The target is the growth inhibitor PemK from an unclassified Devosia, or possibly one domain of it. The site is a patch of strands and loops that mixes charged, polar and nonpolar side chains, and the binder is a nanobody.

Target sequence: MKRGDIVTTAMQGDYGKPRPALIVQSDTFGETDSVMLLLITSTLERASLLRVDMAPSAANGLRKPSQVQIDRLMTTRRERIGPVVGTAGEQVMTEIDRQLLSFLSLEL

Starting nanobody: QVQLVETGGGLVQAGGSLRLSCAASGSTFSSYDMGWFRQAPGKEREFVATITSSGDITYYADSVKGRFTISRDNGKNMVYLQMHSLKPEDTAIYYCAAYEADDGYFGDDIDYWGQGTQVTVSS

Computed backbone of the complex, before any changes:
């Protein structure tokens, strides 16, 4: 798995079903026990600095119009990450980069 | 529990306009998010546009943004796709779809599909 991959992840306890997530950890840190990701939802909200739209496609493996949740950044152990189902693509990852910089108060 | 029937397809010249309609019957239409998808010959079905159950949020594929407008009338159980500035690349079967918002599950399918209506754009 690499940065920009869309994966399934097991969420403990709530619904018993995996959730879609976007890998945002740099590929240069490929040997960590856990991986940093952003959660994805199909419960849409207006475009904001907290949401990045993703149209469903064969390339990304999503079935419904969805949004990446910039404020749902979390780490998960690698063994809890299911299969890679697709990739977000360069345009989405450029927008993710920009919104994460803003959300985390990182200046360049 | 929901049946979807698309109408309004046809043959149109490039640069022309069409309005697609989707009539819903069965269960409560107003509780579903609605969308349009399309499938050109030899290609995978692709997303076109979506509108939330309340109608307050719309979202479009990049290829149609600025040219297509999705709307809904919950009083009449109708969804519309107004298409302008049509291109030969818009030629496809257009499908109406109904779905519930994500409950945190990955891989959920679209709940209901219409039978589709053909749009053909000649150059």
């Amino acid at each position: 798995m690499k940065r920009g991959d869309i994966v399934t992840t097991a969420m403990q306890g709530d619904y018993g079903k995996p959730r879609p997530a976007l890998i945002v950890q740099s590929d240069t840190f490929g040997e960590t026990d856990s991986v940093m990701l952003l959660l994805i939802t199909s419960t849409l909200e207006r475009a904001s600095l907290l949401r990045v739209d993703m149209a469903p496609s064969a390339a990304n493996g999503l079935r419904k119009p969805s949004q990446v949740q910039i404020d749902r950044l979390m780490t998960t152990r690698r063994e809890r990450i299911g299969p890679v189902v697709g990739t977000a693509g360069e345009q989405v990852m450029t927008e993710i980069d920009r919104q994460l910089l803003s959300f985390l108060s990182l200046e360049l | 529990q929901v049946q979807l029937v698309e109408t309004g397809g046809g043959l149109v010249q490039a640069g022309g306009s069409l309005r697609l309609s989707c009539a819903a019957s069965g269960s409560t239409f107003s509780s579903y998010d609605m969308g349009w998808f399309r499938q050109a010959p030899g290609k995978e079905r692709e997303f076109v546009a979506t509108i939330t159950s309340s109608g307050d949020i719309t979202y479009y594929a990049d290829s149609v943004k600025g040219r297509f407008t999705i709307s809904r009338d919950n009083g009449k159980n109708m969804v519309y796709l107004q298409m302008h500035s049509l291109k030969p690349e818009d030629t496809a079967i257009y499908y109406c779809a109904a779905y519930e918002a994500d409950d945190g599950y990955f891989g959920d399918d679209i709940d209901y599909w219409g039978q589709g209506t053909q749009v053909t754009v000649s150059s």

Residues are numbered sequentially along each chain, not by an antibody scheme. All structures and binding effects are computed rather than measured, and may be mistaken. Each variant is built on the current lead, initially the starting nanobody, and replaces it only by scoring above it. Mutated residues always belong to the binder, and the partners they touch to the target.

## Variant 1: positions 33, 59 and 103

Asp33 goes to Glu, Tyr59 to Asn and Asp103 to Tyr. Tyr59, in CDR2, rests on target Asp53 and Ala55 and hydrogen-bonds to the Ala55 backbone. Asp33 in CDR1 grazes Ser42, and Asp103 in CDR3 has no steady partner.

Predicted affinity falls sharply, and no reliable pose emerges. Asn lacks the ring and reach of Tyr, a plausible cause among the three changes.

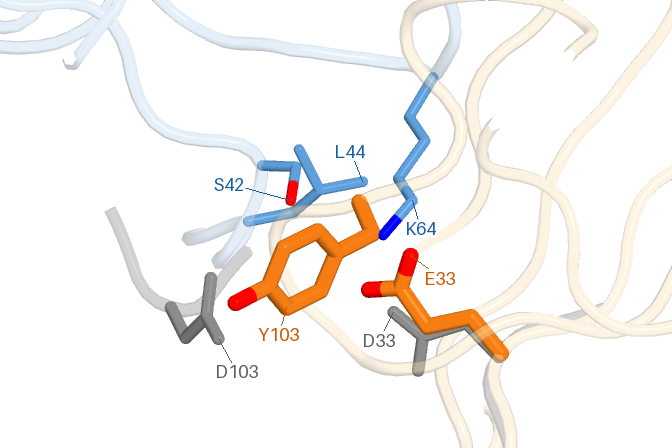
Asp103 to Tyr and Asp33 to Glu, overlaid on the earlier pose near target Ser42, Leu44 and Lys64, with old side chains gray, new ones orange and target residues blue. These views use one predicted model apiece and draw its polar contacts as dashes; the discussion ignores those that don't recur across predictions.

## Variant 2: positions 56, 57 and 105

The mutations are Asp56 to Gln, Ile57 to Met and Tyr105 to Trp. Ile57 in CDR2 lies against target Leu44, Glu45 and Arg46. Asp56 brushes Arg46, and Tyr105 in CDR3 brushes Lys17 and Pro18.

The variant scores far below the lead and has no dependable placement. Flexible Met may fit less snugly than branched Ile, or Trp may be too bulky.

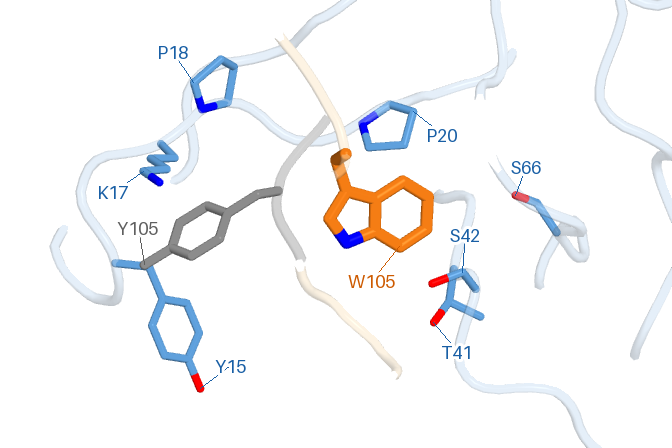
Tyr105 to Trp, overlaid on the earlier pose near target Lys17, Pro18 and Pro20.

## Variant 3: positions 52, 59 and 101

Thr52 becomes Ala, Tyr59 becomes Asp and Ala101 becomes Glu. Thr52 skims target Leu44, Tyr59 covers Asp53 and Ala55, and Ala101 sits against Thr43.

Binding is predicted to be much worse, with the pose left uncertain. A carboxylate replacing a ring beside target Asp53 could both lose packing and add repulsion.

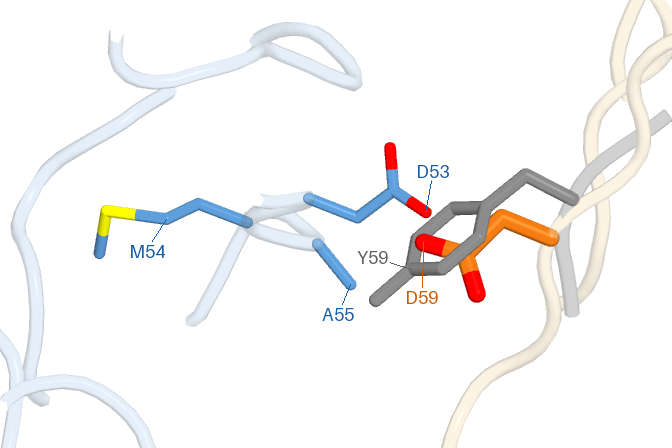
Tyr59 to Asp, with target Asp53, Met54 and Ala55.

## Variant 4: positions 56 and 107

Asp56 changes to Ala and Gly107 to Leu. Both touch the target only lightly, at Arg46 and Arg63 respectively.

The modelled interface deteriorates. Ala56 has no steady partner, and Leu107 merely grazes Gly61 and Arg63. Binder Tyr59 loses its packing on Ala55, and Ala101 its packing on Thr43, suggesting that peripheral changes can unsettle neighboring contacts.

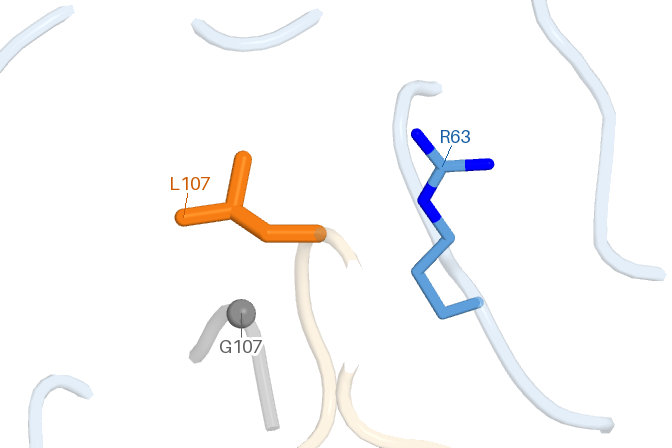
Gly107 to Leu beside target Arg63, with the old binder overlaid on the new pose.

## Variant 5: positions 59 and 99

Tyr59 goes to Phe and Tyr99 to Ser. The first hydrogen-bonds to the backbone of target Ala55, and the second, in CDR3, leans on Pro65.

Predicted affinity drops steeply, and the model cannot settle on a pose. Phe lacks the bonding hydroxyl, while Ser lacks a ring to lay against proline. Either loss could matter.

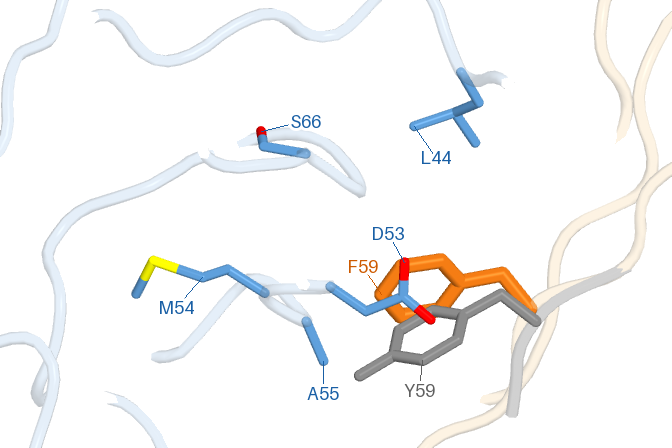
Tyr59 to Phe, with target Asp53, Met54 and Ala55.

## Variant 6: positions 50, 59 and 109

This variant takes Thr50 to Asp, Tyr59 to Arg and Asp109 to Ser. Thr50 contacts target Pro65, Tyr59 covers Asp53 and Ala55, and Asp109 forms a salt bridge with Arg63.

It scores far below the lead, without a trustworthy pose. Arg might in principle pair with target Asp53, but the changes also put a charge against nonpolar Pro65 and remove an existing ion pair.

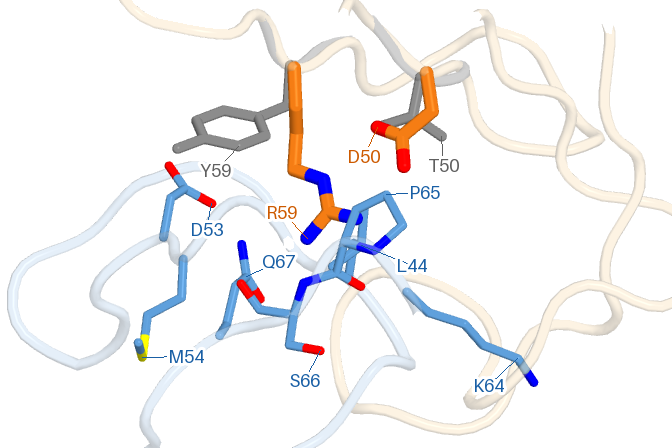
Tyr59 to Arg and Thr50 to Asp, overlaid on the earlier pose near target Asp53, Met54 and Pro65.

## Variant 7: positions 57 and 99

Ile57 becomes Phe and Tyr99 becomes Thr. Ile57 nestles against target Leu44 through Arg46, and Tyr99 against Pro65.

The nanobody is predicted to bind far worse and cannot be placed with confidence. Phe may crowd its site, while Thr may be too small to replace the ring.

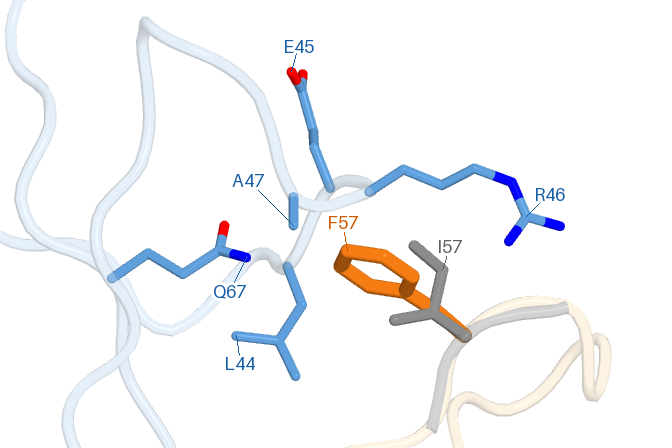
Ile57 to Phe, overlaid on the earlier pose near target Leu44, Glu45 and Arg46.

## Variant 8: positions 57, 102 and 104

Ile57 changes to Leu, Asp102 to Ala and Gly104 to Leu. Ile57 meets target Leu44 through Arg46. In CDR3, the Asp102 backbone hydrogen-bonds to Ser42, and Gly104 skims Lys17 through Pro20.

Predicted affinity falls a long way, and no clear pose remains. Glycine permits backbone angles that other residues resist, so Leu104 may distort the loop, though it is not tested alone.

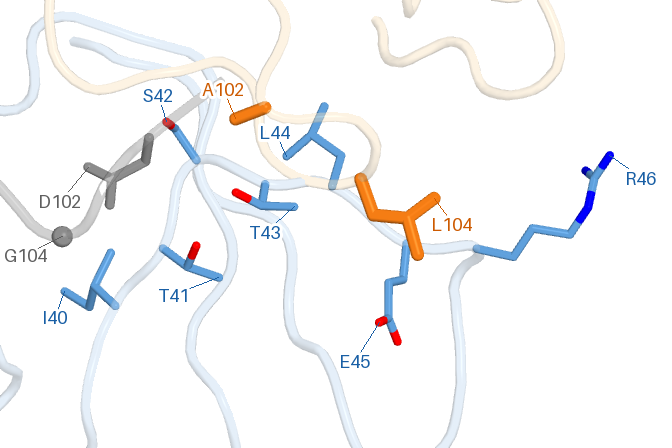
Asp102 to Ala and Gly104 to Leu, overlaid on the earlier pose near target Thr41, Ser42 and Thr43.

## Variant 9: positions 100 and 110

In CDR3, Glu100 goes to Arg and Ile110 to Ser. The Glu100 backbone hydrogen-bonds to target Lys64, while Ile110 brushes Arg63 and Lys64.

The modelled interface improves, and both mutations enter the current lead. Arg100 keeps the backbone bond, and Ser110 only grazes Lys17 and Lys64. Elsewhere, binder Asp102 gains packing on Asp14, and Tyr105 on Pro20 and Val85, although Asp109 loses its bridge to Arg63. The benefit probably comes from a resettled loop.

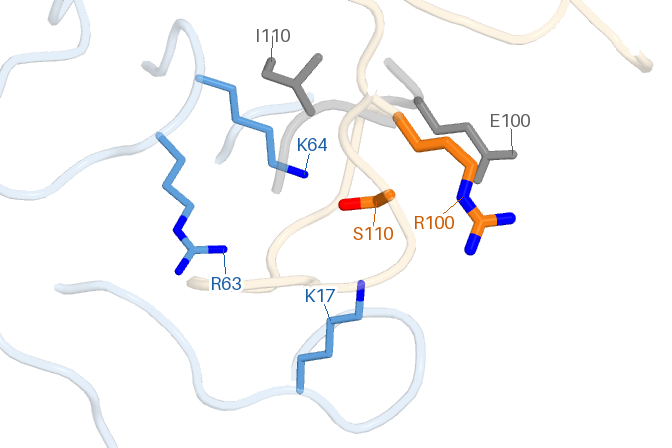
Glu100 to Arg and Ile110 to Ser, with target Lys17, Arg63 and Lys64.

## Variant 10: positions 101, 103 and 108

The mutations are Ala101 to Pro, Asp103 to Phe and Asp108 to Thr. Ala101 rests on target Thr43, and Asp108 grazes Arg63. Asp103 now bridges to Arg19 and hydrogen-bonds to Thr41 and Asp14, despite sharing the latter's charge.

The variant scores below the lead. Pro101 and Thr108 keep their predecessors' contacts, but Phe103 makes only a backbone bond to Lys64, and binder Tyr105 loses its backbone bond to Pro18. Giving up the acid's polar contacts is a likely cost.

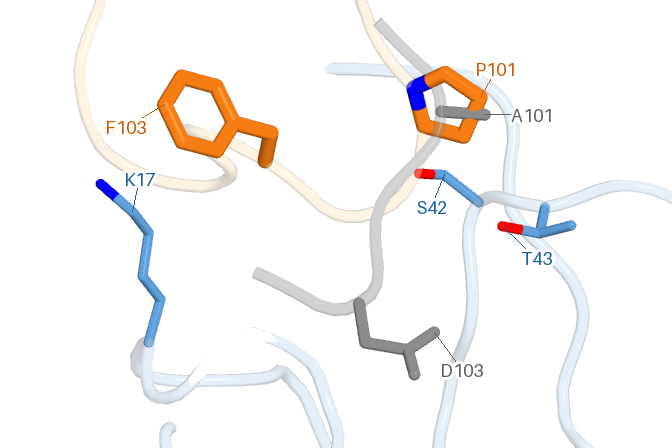
Asp103 to Phe and Ala101 to Pro near target Lys17, Ser42 and Thr43, with the old binder overlaid on the new pose.

## Variant 11: positions 56, 102 and 108

Asp56 becomes Tyr, Asp102 becomes His and Asp108 becomes Ser. The Asp56 backbone bonds to target Arg46, and Asp108 skims Arg63. Asp102 lies against Asp14 and Tyr15, bonds to Ser42 and pairs with Lys64.

Predicted affinity plunges, leaving no credible pose. His cannot reproduce the salt bridge, and removing three acids may weaken attraction to the site's basic residues.

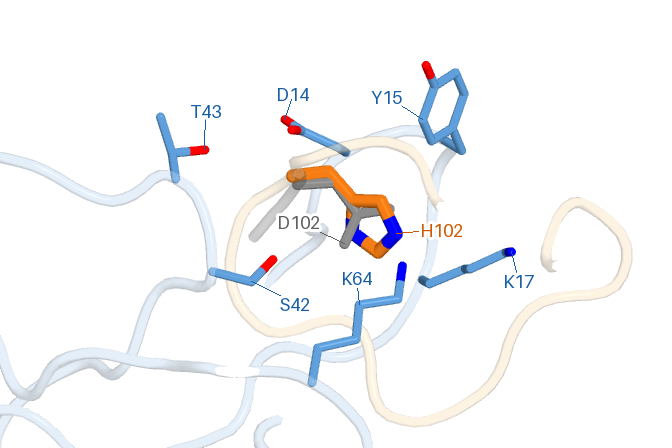
Asp102 to His, with target Asp14, Tyr15, Ser42 and Lys64.

## Variant 12: positions 104 and 105

Gly104 goes to Ile and Tyr105 to His. Gly104 passes lightly over target Asp14, Lys17, Pro18 and Pro20. Tyr105 contacts Thr8, Pro20, Leu62 and Val85 and bonds to the backbones of Pro18 and Gly61.

The modelled interface deteriorates badly. Ile104 packs against Pro20, Ser42 and Lys64, and binder Phe106 gains Pro20, but His105 only brushes Lys17, Arg63 and Lys64. Binder Thr52 and Asp102 also lose packing. The new bulk may rearrange the loop at a net cost.

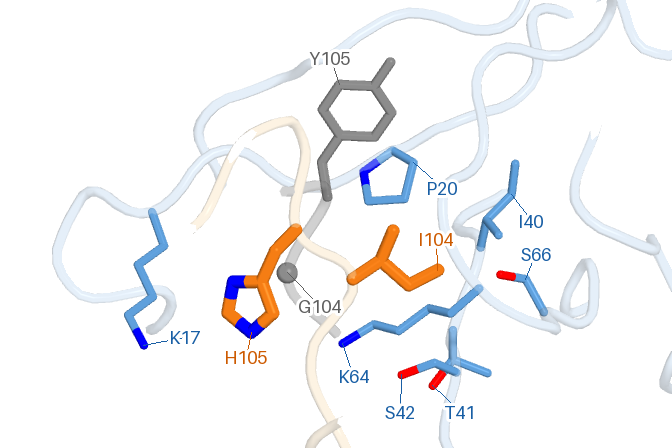
Tyr105 to His and Gly104 to Ile, with target Lys17, Pro20, Ser42 and Lys64.

## Variant 13: positions 52, 104 and 108

Thr52 changes to Asp, while Gly104 and Asp108 each change to Ser. Thr52 now rests on target Leu44. Gly104 skims the region around Pro18, and Asp108 skims Arg63.

Binding is predicted to be far worse, with no well-defined pose. A charge suits leucine poorly, and even Ser may restrict the loop at 104.

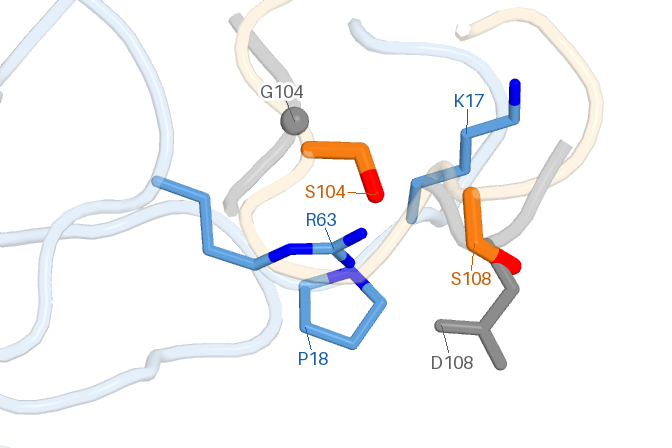
Gly104 to Ser and Asp108 to Ser, with target Lys17, Pro18 and Arg63.

## Variant 14: positions 28, 107 and 108

Thr28 becomes Ser, Gly107 becomes Asn and Asp108 becomes Lys. Thr28 in CDR1 has no steady partner. Gly107 grazes target Lys17 and Arg63, and Asp108 grazes Arg63.

Predicted affinity rises, and all three mutations are carried forward. Their own contacts do not explain this: Ser28 has no steady partner, and the others just brush Arg63. Binder Tyr105 trades Thr8 packing and its Pro18 bond for contacts with Ser42, Lys64 and Ser66, while Asp102 leaves Asp14. Again the loop seems to have resettled.

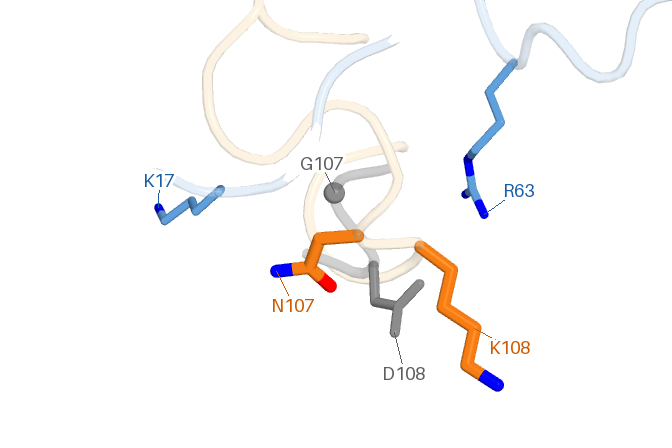
Asp108 to Lys and Gly107 to Asn, with target Lys17 and Arg63.

## Variant 15: positions 102, 105 and 110

Asp102 goes to Gly, Tyr105 to His and Ser110 to Thr. Asp102 now hydrogen-bonds along target Thr41, Ser42 and Thr43. Tyr105 contacts Pro20, Ser42, Leu62 and Lys64 and bonds to Ser66 and the Lys64 backbone. Ser110 skims Lys64.

The variant is predicted to bind worse. Gly102 retains only the backbone bond to Ser42, His105 keeps only its Pro20 and Ser42 packing, and Thr110 changes little. Binder Phe106 loses Arg19, and Asp111 its bridge to Lys64. The thinner polar network probably explains the decline.

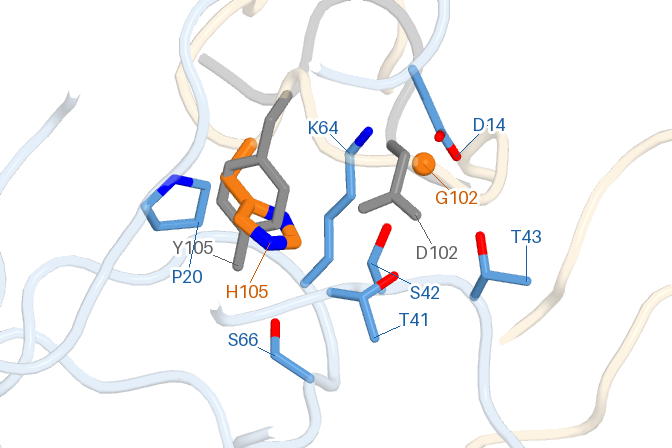
Tyr105 to His and Asp102 to Gly, with target Thr41, Ser42, Thr43 and Lys64.

## Variant 16: positions 99 and 104

The mutations are Tyr99 to Phe and Gly104 to Glu. Tyr99 lies on target Lys64 and Pro65, while Gly104 brushes Lys17 and Lys64.

This variant scores far below the lead, and its pose shifts. Glu104 bonds to Thr41 and Thr43, the partners of Asp102 in the lead, and Phe99 exchanges Pro65 for Arg63. Binder Asp33 gains a bridge to Lys64, but Thr52 loses Leu44, and Ile57 loses Glu45 and Arg46. The new bonds apparently cannot repay the displacement of CDR2.

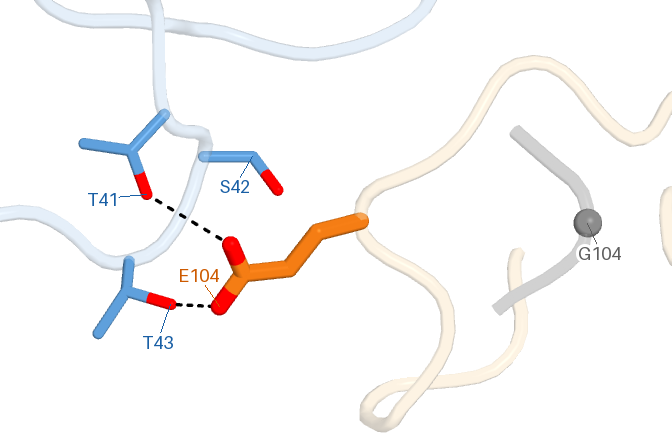
Gly104 to Glu near target Thr41, Ser42 and Thr43, with the old binder overlaid on the new pose.

## Variant 17: positions 56, 59 and 101

Asp56 changes to Tyr, Tyr59 to Phe and Ala101 to Tyr. The Asp56 backbone bonds to target Arg46, Tyr59 covers Asp53 and Ala55, and Ala101 meets Thr43.

The modelled interface deteriorates greatly. Tyr56 and Tyr101 only graze the old partners, and Phe59 settles on Asp53, Met54 and Pro65. Binder Arg100 and Asp111 both lose their bonds to Lys64. Large rings may hold the loops away where small residues fit closely.

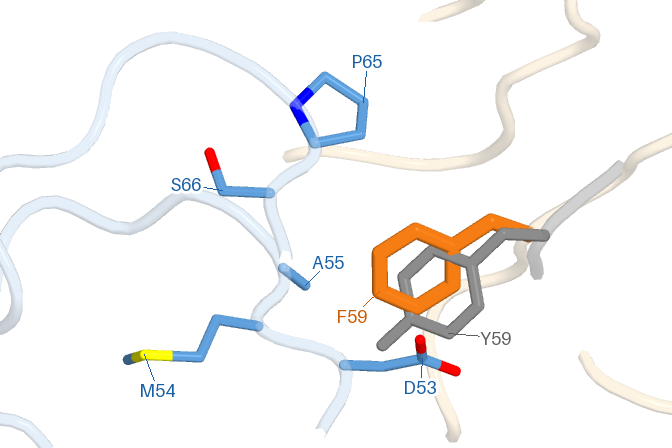
Tyr59 to Phe, with target Asp53, Met54, Ala55 and Pro65.

## Variant 18: positions 56, 102 and 106

Asp56 becomes Tyr, Asp102 becomes Glu and Phe106 becomes Arg. Asp56 bonds to target Arg46, and Asp102 to Thr41 through Thr43. Phe106 spreads over Thr8, Pro18, Arg19, Pro20 and Val85.

Predicted affinity falls heavily, and the pose is unresolved. Arg would bring positive charge to a largely nonpolar patch beside Arg19, while Glu may overreach the bonds that Asp makes.

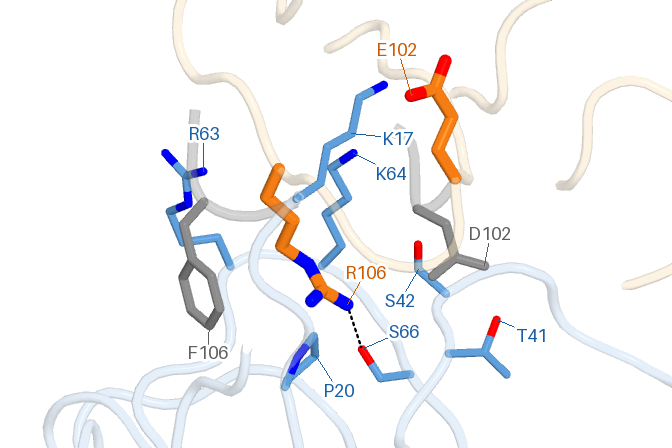
Phe106 to Arg and Asp102 to Glu, with target Pro20, Thr41 and Ser42.

## Variant 19: positions 57 and 105

Ile57 goes to Val and Tyr105 to Asp. Ile57 lies along target Leu44 through Arg46. Tyr105 contacts Pro20, Ser42, Leu62 and Lys64 and hydrogen-bonds to Ser66 and the Lys64 backbone.

The variant is predicted to bind better and becomes the current lead. Val57 keeps the same partners. Asp105 forms salt bridges with Arg19 and Lys64 and still rests on Pro20. Binder Asp102 also pairs with Arg19 and Tyr59 regains its Ala55 bond, though Asp111 releases Lys64. An acid between basic residues is the likely benefit, but Val may contribute.

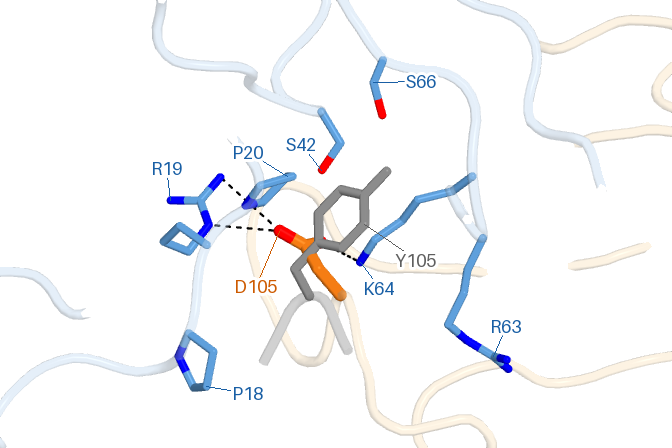
Tyr105 to Asp, with target Arg19, Pro20 and Lys64.

## The resulting design

Variant 19 is the best overall, scoring far above the start with a confidently modelled interface. It carries Thr28 to Ser, Ile57 to Val, Glu100 to Arg, Tyr105 to Asp, Gly107 to Asn, Asp108 to Lys and Ile110 to Ser.

Final nanobody: QVQLVETGGGLVQAGGSLRLSCAASGSSFSSYDMGWFRQAPGKEREFVATITSSGDVTYYADSVKGRFTISRDNGKNMVYLQMHSLKPEDTAIYYCAAYRADDGDFNKDSDYWGQGTQVTVSS

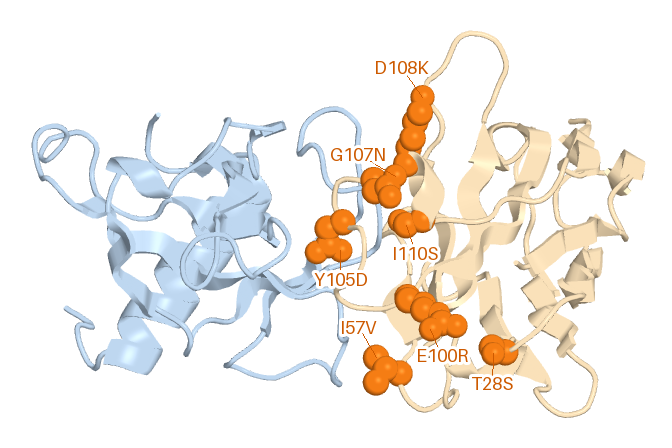
The final complex, with the target pale blue, the binder pale orange and side chains that differ from the start as orange spheres.

## What the target asks of a binder

No mutation is tested alone, so these preferences are inferences. The predictions favor short, well-placed acids in CDR3. Binder Asp102 bonds along target Thr41 through Thr43 and pairs with Arg19, Asp105 bridges Arg19 and Lys64, Asp103 meets Lys17, and Asp111 meets Arg63. Negative charge is not favored everywhere, since basic residues at binder positions 100 and 108 are accommodated, bonding through their backbones.

The predictions also favor close packing around this polar network. Binder Phe106 covers the patch formed by target Pro18, Pro20 and Val85, while Tyr99, Thr50 and framework Phe37 and Phe47 cover Pro56 and Pro65 between them. Tyr59 supplies a ring and a hydroxyl at target Ala55. Along target Leu44 through Arg46, the favored residues are Thr52, Asp56 and a beta-branched Val or Ile at 57.

The changes to avoid are those seen only in lower-scoring variants: any side chain at binder Gly104, more bulk at Ala101, charges against the nonpolar patches, and replacement of Asp56, Tyr59, Tyr99 or Asp102, even by a close chemical relative.